An arginine on a loop of the target, a LytTr DNA-binding domain-containing protein from Flavisolibacter, is the most distinctive residue of this binding site: it meets both the backbone and the side chains of an 89-residue minibinder. All structures and effects on binding described here are predicted by computation, and none has been measured experimentally.

Target sequence: MEALTTMKKKKTRLVVRKGNENIALKVEDIAFIYRDNTIIVAVDKEEKKYLCDRNLSALEEELDESMFFRANRKYLVNIQYIRGFKSFEKVKLEVSLLIPTCNHSIIISQETAPLFKKWINEE

Starting binder sequence: LAYYIVRLLENRAFGIAYEILSAIKDQPEVFASVMIEVVRKFIDGGIYDLEILKFLYSVYDTVDFYDEKLDKLLEKFDQQVKEYIARNQ

Computed backbone of the complex, before any changes:
């Protein structure tokens, strides 16, 4: 395992599509990434939407885990754009973002809630 | 039960398949087990059908529980369907 000591840098850009264009988005500018049926969509800090070729599981592995959290099977959220969270149905959490999230309900399950609370409190 | 669902989907009887799967949504372990077996049969059979994938997501997205094995298998099927479509365009 000759490469074990070589640190792999996390991605600083994600190649996404808008129309026929490939765009290298800075990952720090991505507020959240979601799945709508078969389509993966990245939403940037200006609320612009881009199509991703990678599924959420692949993105979760490639992106910095200190920056992005897999909220559930449909959402990856960027800590820099999390406004807060509150109790939902007693045992779940609802995440609010610093950008408008019309038509998005980001719910964290009872099972995942402890992981999210630990993650967001890490320095 | 999984075999019956697979036959329904192959024959595009999505409405009936949806009713059957919806009837077991309140039993997470049964639902996940059936869905896993269905997805595995399409993967193993090499049946890379976008409408079947859309259906499976439509059903799974209506439940609020998490199953890691089902998630991974469904994402694998998703990737295979998309690769198949890309190669045949």
């Amino acid at each position: 395992m000759e490469a074990l000591t070589t640190m792999k840098k996390k991605k600083t850009r994600l190649v996404v599509r808008k129309g026929n264009e490939n765009i290298a988005l800075k990952v720090e500018d991505i507020a959240f990434i979601y799945r709508d049926n078969t389509i993966i969509v990245a939403v940037d800090k200006e609320e612009k939407k881009y199509l991703c070729d990678r599924n959420l599981s692949a993105l979760e592995e490639e992106l910095d885990e200190s920056m992005f959290f897999r909220a559930n099977r449909k959402y990856l959220v960027n800590i820099q754009y999390i406004r807060g969270f509150k109790s939902f149905e007693k045992v779940k959490l609802e995440v609010s973002l610093l950008i408008p999230t019309c038509n998005h309900s980001i719910i964290i399950s009872q099972e995942t809630a402890p992981l999210f609370k630990k993650w967001i409190n890490e320095e | 039960l999984a075999y019956y669902i697979v036959r329904l989907l192959e024959n595009r009887a999505f409405g009936i398949a949806y009713e059957i799967l919806s009837a077991i949504k309140d039993q997470p372990e049964v639902f996940a087990s059936v869905m896993i077996e269905v997805v595995r049969k399409f993967i193993d059979g090499g049946i890379y059908d976008l409408e079947i994938l859309k259906f499976l997501y439509s059903v799974y997205d209506t439940v609020d529980f998490y199953d890691e094995k089902l998630d991974k298998l469904l994402e694998k099927f998703d990737q295979q369907v998309k690769e198949y479509i890309a190669r045949n365009q």

That arginine, Arg73, initially hydrogen-bonds to the binder's backbone at Tyr60, Val63 and Phe65, where helix 4 runs into a loop. Binder Asp61 forms salt bridges with both Arg73 and target Arg35, while earlier residues of helix 4 lie against target Asn37 and Thr38. From helix 5, binder Glu75 reaches target Ser57 and Arg70. Each trial makes replacements in the template, the best design so far, and is judged against it.

## Trial 1: position 62

T62V leaves predicted affinity about the same. Binder Thr62, in helix 4, has no stable contact with the target, and the similarly sized valine only grazes target Arg73, so the hydroxyl appears dispensable. The starting design remains the template.

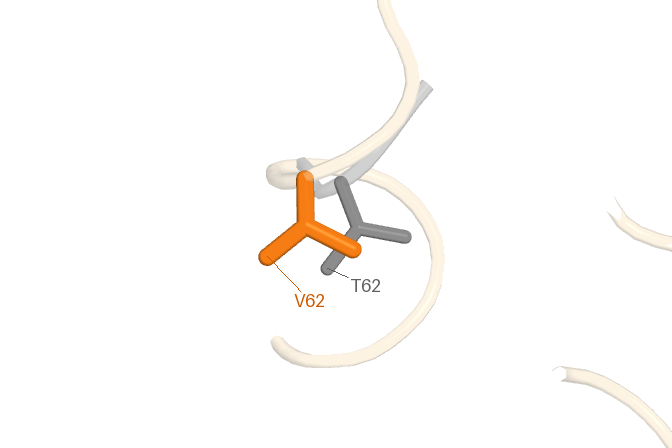
T62V, with the old side chain gray and the new one orange; target residues, blue in close-ups, are too distant to appear here. Here and below, any dashes link polar atoms that lie close in one sampled model; only those that persist from model to model count as bonds in the text.

## Trial 2: position 75

With E75T, predicted affinity is lower. Binder Glu75 hydrogen-bonds to target Ser57 and pairs with Arg70, whereas threonine merely brushes target Asn55 and Ser57. The backbone bond from binder Phe65 to target Arg73 also disappears. A short, neutral side chain probably cannot stand in for the carboxylate, and Glu75 stays.

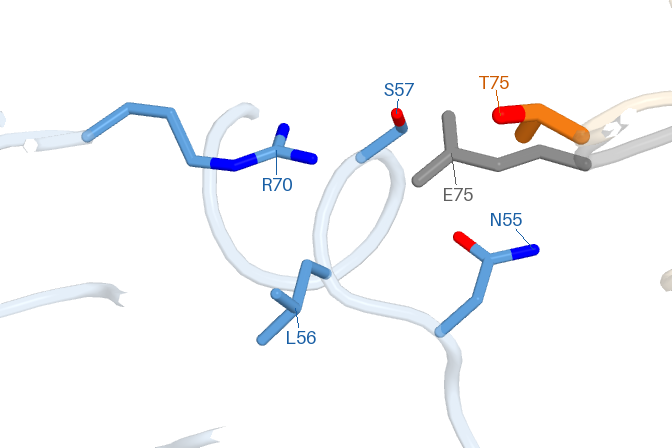
E75T beside target Asn55, Leu56, Ser57 and Arg70.

## Trial 3: positions 57 and 75

Y57T + E75N lowers predicted affinity. The ring of binder Tyr57, in helix 4, rests against target Arg35, Asn37 and Thr38, but threonine reaches only Asn37. Binder Asn75 keeps a hydrogen bond to target Ser57 without the salt bridge to Arg70. Lost packing, lost charge or both could be responsible, and the pair is discarded.

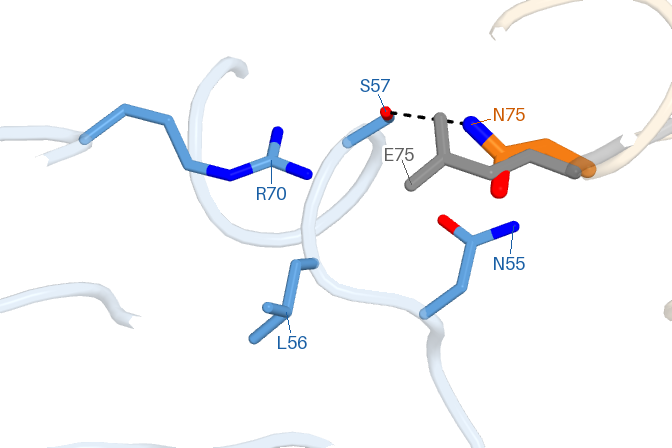
E75N with target Asn55, Leu56, Ser57 and Arg70.

## Trial 4: positions 57 and 71

Predicted affinity is much lower for Y57E + D71E. The pair exchanges the packing ring of binder Tyr57 for a charge and lengthens Asp71, a helix 5 residue that just reaches target Arg73. The variant cannot be placed reliably on the target, so its contacts offer no explanation. The template is unchanged.

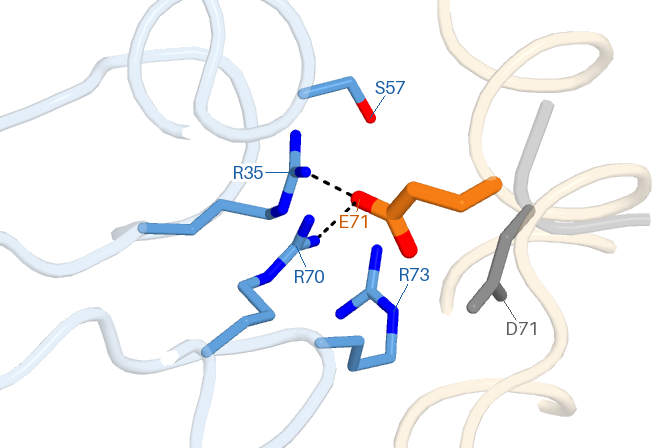
D71E with target Arg35, Ser57, Arg70 and Arg73.

## Trial 5: position 66

Y66D gives much higher predicted affinity. In the binder's loop, Tyr66 makes only glancing contact with target Glu111. Aspartate instead settles against target Asn72 and Arg73, hydrogen-bonding to the arginine's backbone and forming a salt bridge with its side chain. A compact carboxylate seems to suit this polar, positive loop far better than an aromatic ring. Y66D enters the template.

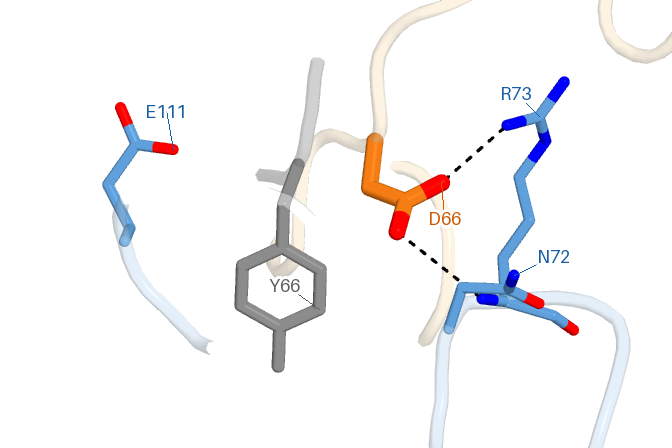
Y66D among target Asn72, Arg73 and Glu111.

## Trial 6: positions 60 and 71

After Y60W + D71T, predicted affinity is essentially unchanged. Binder Trp60 preserves the tyrosine's packing and backbone hydrogen bond with target Arg73, and Thr71 leans on that arginine as Asp71 now does. Binder Glu75 loses a bond that it makes in the template to the backbone of target Ser57, with no evident net cost. Neither replacement is kept.

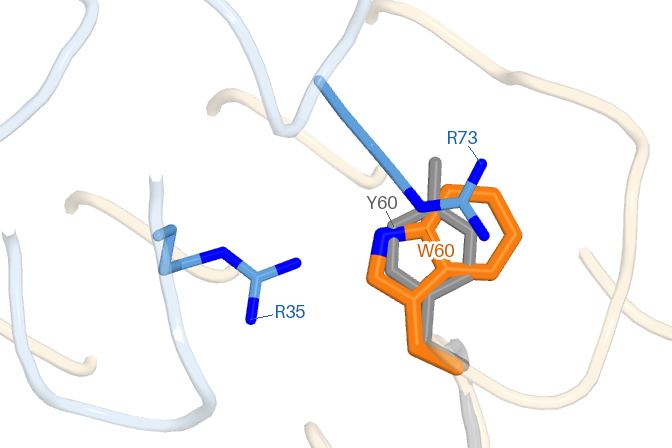
Y60W near target Arg35 and Arg73.

## Trial 7: positions 54 and 75

K54T + E75Q results in lower predicted affinity. In helix 4, binder Thr54 retains the backbone bond to target Asn37 but loses the lysine's packing. Binder Gln75 hydrogen-bonds to target Asn55 and gives up Ser57 and Arg70. This fits a need for negative charge at position 75, although the paired replacement leaves the cause open. The template stands.

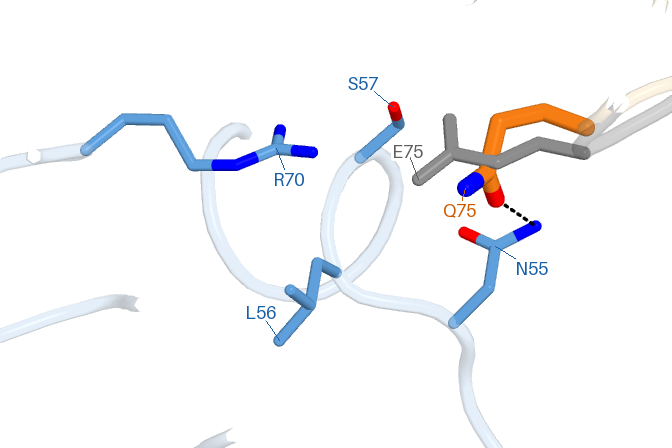
E75Q alongside target Asn55, Leu56, Ser57 and Arg70.

## Trial 8: positions 58 and 66

For S58P + D66L, predicted affinity is much lower. Proline removes the hydrogen bond from binder Ser58 to target Asn37 and may distort helix 4. Leucine cannot reproduce the polar bonds of binder Asp66 and only skims target Arg73 and Ser109. Binder Lys54, Asp71 and Glu75 also lose contacts, suggesting a wider disturbance that either replacement could cause. Both are dropped.

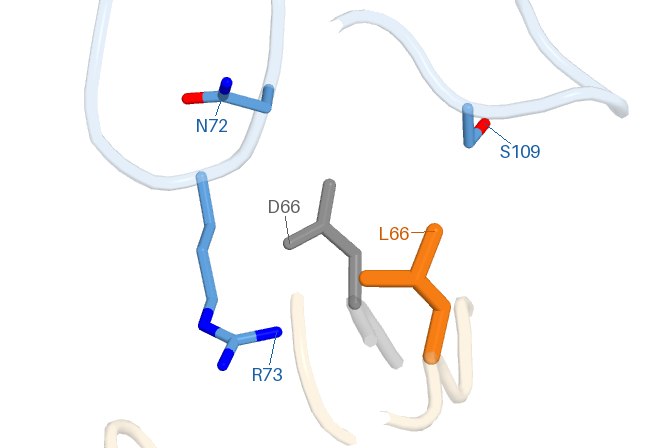
D66L with target Asn72, Arg73 and Ser109.

## Trial 9: positions 65 and 82

F65D + K82D makes little difference to predicted affinity. Binder Asp65 lacks the backbone bond that Phe65 makes to target Arg73. In helix 5, Asp82 gives up the lysine's packing against target Thr38 and its bond to that residue's backbone. The contacts do not explain why these losses are tolerated, and the template is retained.

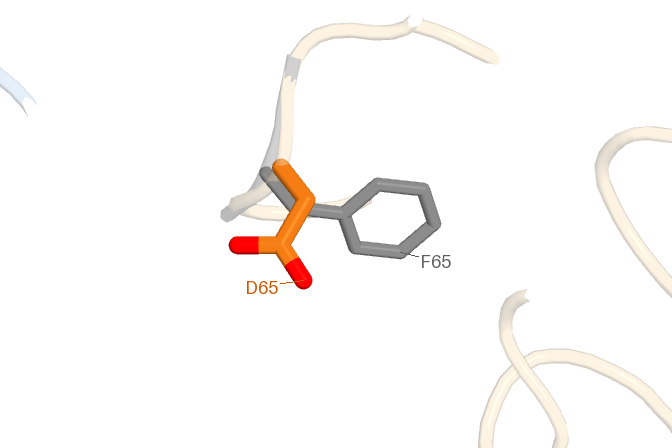
F65D, with no target residue near enough to be drawn.

## Trial 10: positions 71 and 75

Predicted affinity is higher with D71T + E75D. Binder Thr71 continues to rest on target Arg73. Binder Asp75 preserves the glutamate's bonds to target Ser57 and Arg70, adds packing against Ser57, and bonds through its own backbone to target Asn55. New hydrogen bonds also join binder Asp78 to Asn55 and the backbone of binder Asp64 to target Lys92.

The shorter acid may draw helix 5 closer. The neutral result of trial 6, which includes D71T, points toward E75D, but neither replacement is tested alone. Both enter the template.

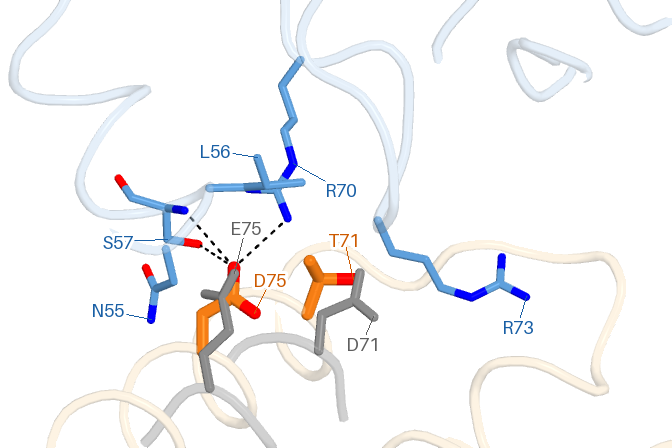
D71T + E75D with target Asn55, Leu56, Ser57, Arg70 and Arg73.

## Trial 11: position 65

F65E holds predicted affinity roughly level. Like aspartate before it, glutamate loses the backbone bond to target Arg73 and keeps only marginal contact. The bond from binder Asp64 to target Lys92 goes too, suggesting that neither bond is essential. Phe65 remains in the template.

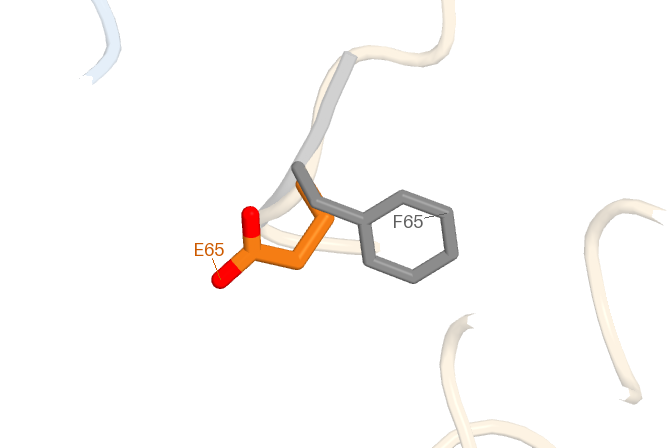
F65E, with no target residue within drawing distance.

## Trial 12: positions 61 and 66

D61E + D66S yields much lower predicted affinity. Binder Glu61 pairs with target Lys74 in place of Arg35 and Arg73. Binder Ser66 still bonds to the Arg73 backbone but lacks the aspartate's packing and salt bridge, and binder Asp64 loses its bond to target Lys92. Leaving these arginines without their acidic partners is a plausible cause, though the replacements cannot be separated. Neither is adopted.

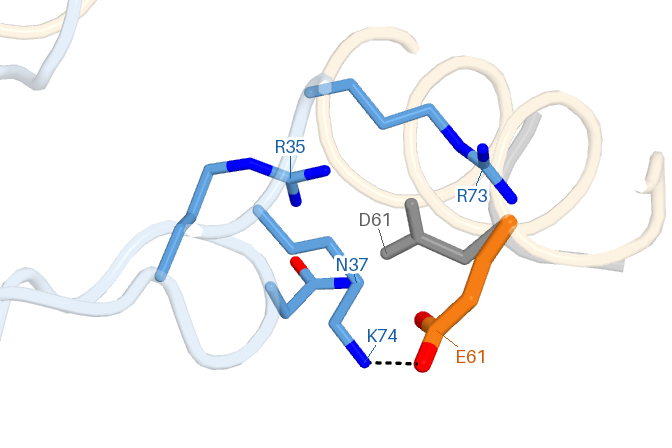
D61E among target Arg35, Asn37, Arg73 and Lys74.

## Trial 13: position 54

With K54Q, predicted affinity is about the same. Glutamine, like binder Lys54, lies against target Asn37 and bonds to it through the binder's backbone. The positive charge therefore seems unnecessary, though the template keeps its lysine.

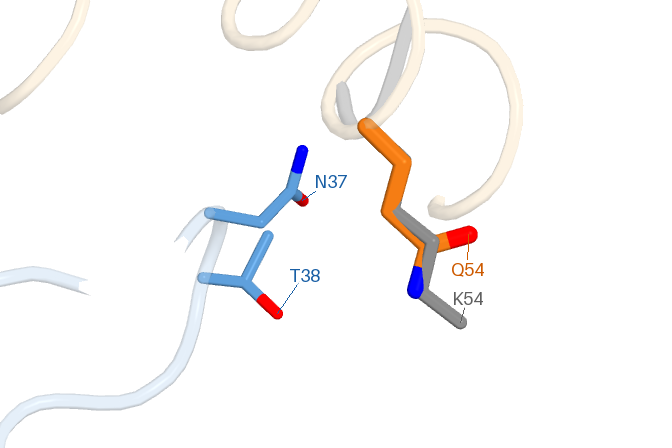
K54Q beside target Asn37 and Thr38.

## Trial 14: position 54

K54E has no appreciable effect on predicted affinity. Even with the charge reversed, the packing and backbone bond to target Asn37 persist. Lysine, glutamine and glutamate all begin with an unbranched methylene chain, which may supply the packing that threonine lacks in trial 7. The replacement is not carried forward.

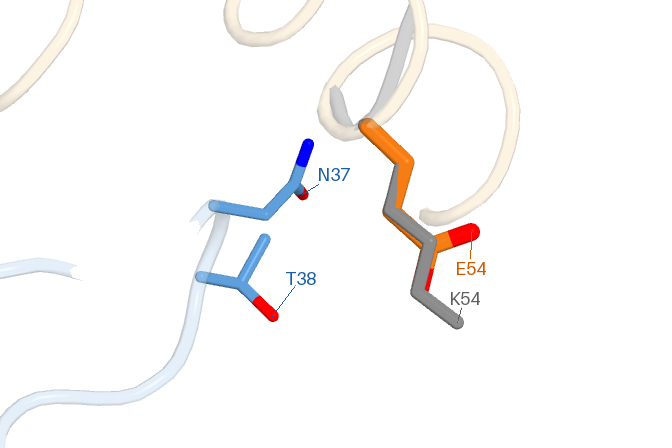
K54E next to target Asn37 and Thr38.

## Trial 15: position 71

Predicted affinity stays comparable after T71A. Alanine contacts target Arg73 as binder Thr71 does, so a methyl group appears sufficient. Binder Asp66 loses its salt bridge to Arg73, hinting that its value lies substantially in packing and hydrogen bonding. The template keeps Thr71.

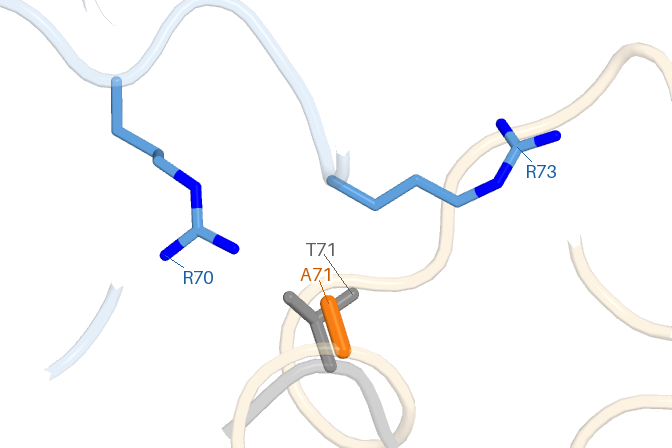
T71A near target Arg70 and Arg73.

## Trial 16: position 71

T71L leads to lower predicted affinity. Leucine touches target Arg70 as well as Arg73, so lost contacts do not explain the result. Since alanine suffices here, a bulky hydrophobic group may crowd the arginines or shield their charges from water. Leucine is set aside.

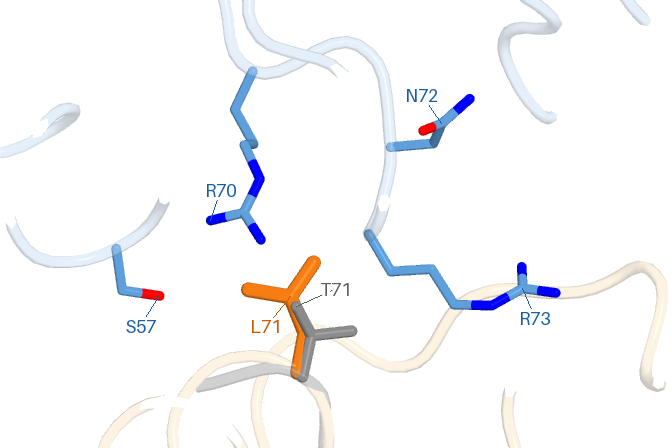
T71L with target Ser57, Arg70, Asn72 and Arg73.

## Trial 17: position 60

Y60R lowers predicted affinity. The new arginine still lies against target Arg73, but loses the backbone bond of binder Tyr60 and brings like charges together. The binder's loop also changes its hold on the target: Phe65 loses its bond to Arg73, Asp66 leaves Asn72, and Asp64 trades its backbone bond to Lys92 for a salt bridge. Repulsion is a likely cause, given that neutral tryptophan is tolerated in trial 6. Tyr60 stays.

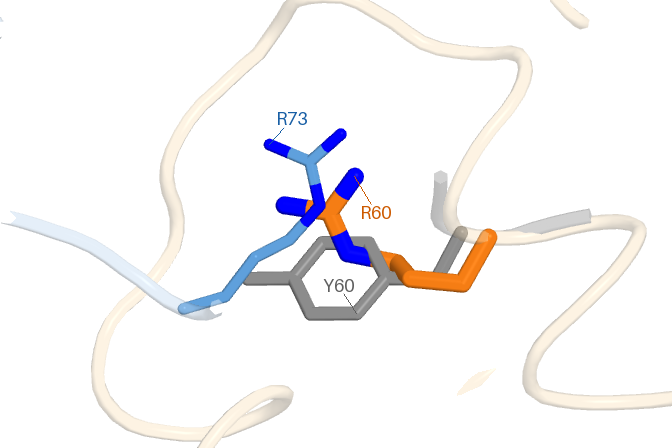
Y60R beside target Arg73.

## Trial 18: position 78

With D78T, predicted affinity is much lower. Binder Asp78, in helix 5, hydrogen-bonds to target Asn55, whereas threonine finds no lasting partner. The backbone bond from binder Asp64 to target Lys92 also disappears, but that loss is tolerated in trial 11, making the Asn55 bond the likelier explanation. Asp78 is retained.

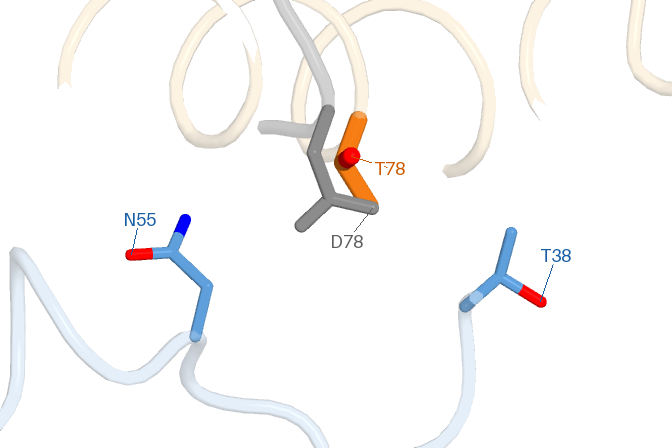
D78T with target Thr38 and Asn55.

## The resulting design and the target's preferences

The best design overall carries Y66D + D71T + E75D. Its predicted affinity is much higher than that of the starting design, and its interface is modelled with confidence.

Final binder sequence: LAYYIVRLLENRAFGIAYEILSAIKDQPEVFASVMIEVVRKFIDGGIYDLEILKFLYSVYDTVDFDDEKLTKLLDKFDQQVKEYIARNQ

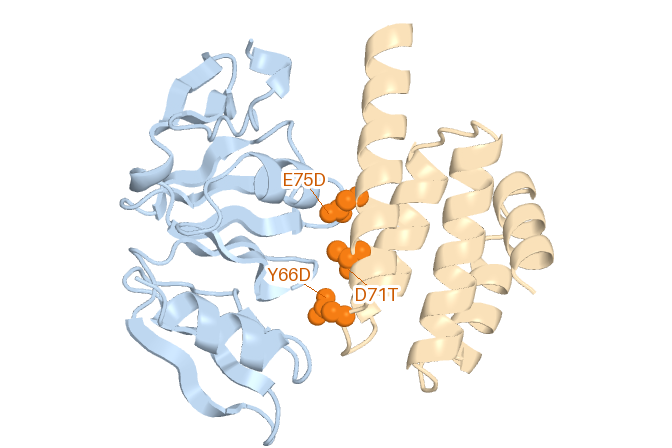
The whole final complex, with the target pale blue, the binder pale orange and the side chains changed by Y66D + D71T + E75D as orange spheres.

The predictions favor short acidic side chains placed against the target's arginines and neighboring hydrogen-bond donors. Binder Asp66, against target Asn72 and Arg73, provides the clearest individual gain. Binder position 75 favors an acid, probably aspartate, facing target Ser57 and Arg70, and position 78 favors aspartate facing Asn55. Binder Asp61, pairing with target Arg35 and Arg73, also appears worth preserving, as do the Tyr57 ring and Ser58 hydroxyl beside target Asn37, although that evidence comes from paired replacements.

Around these anchors, the predictions favor an aromatic residue at binder position 60 and a small one at 71, while positions 54, 62, 65 and 82 allow some variation. They argue against positive charge at 60, hydrophobic bulk at 66 or 71, removing the carboxylates at 75 or 78 and, less certainly, proline within helix 4.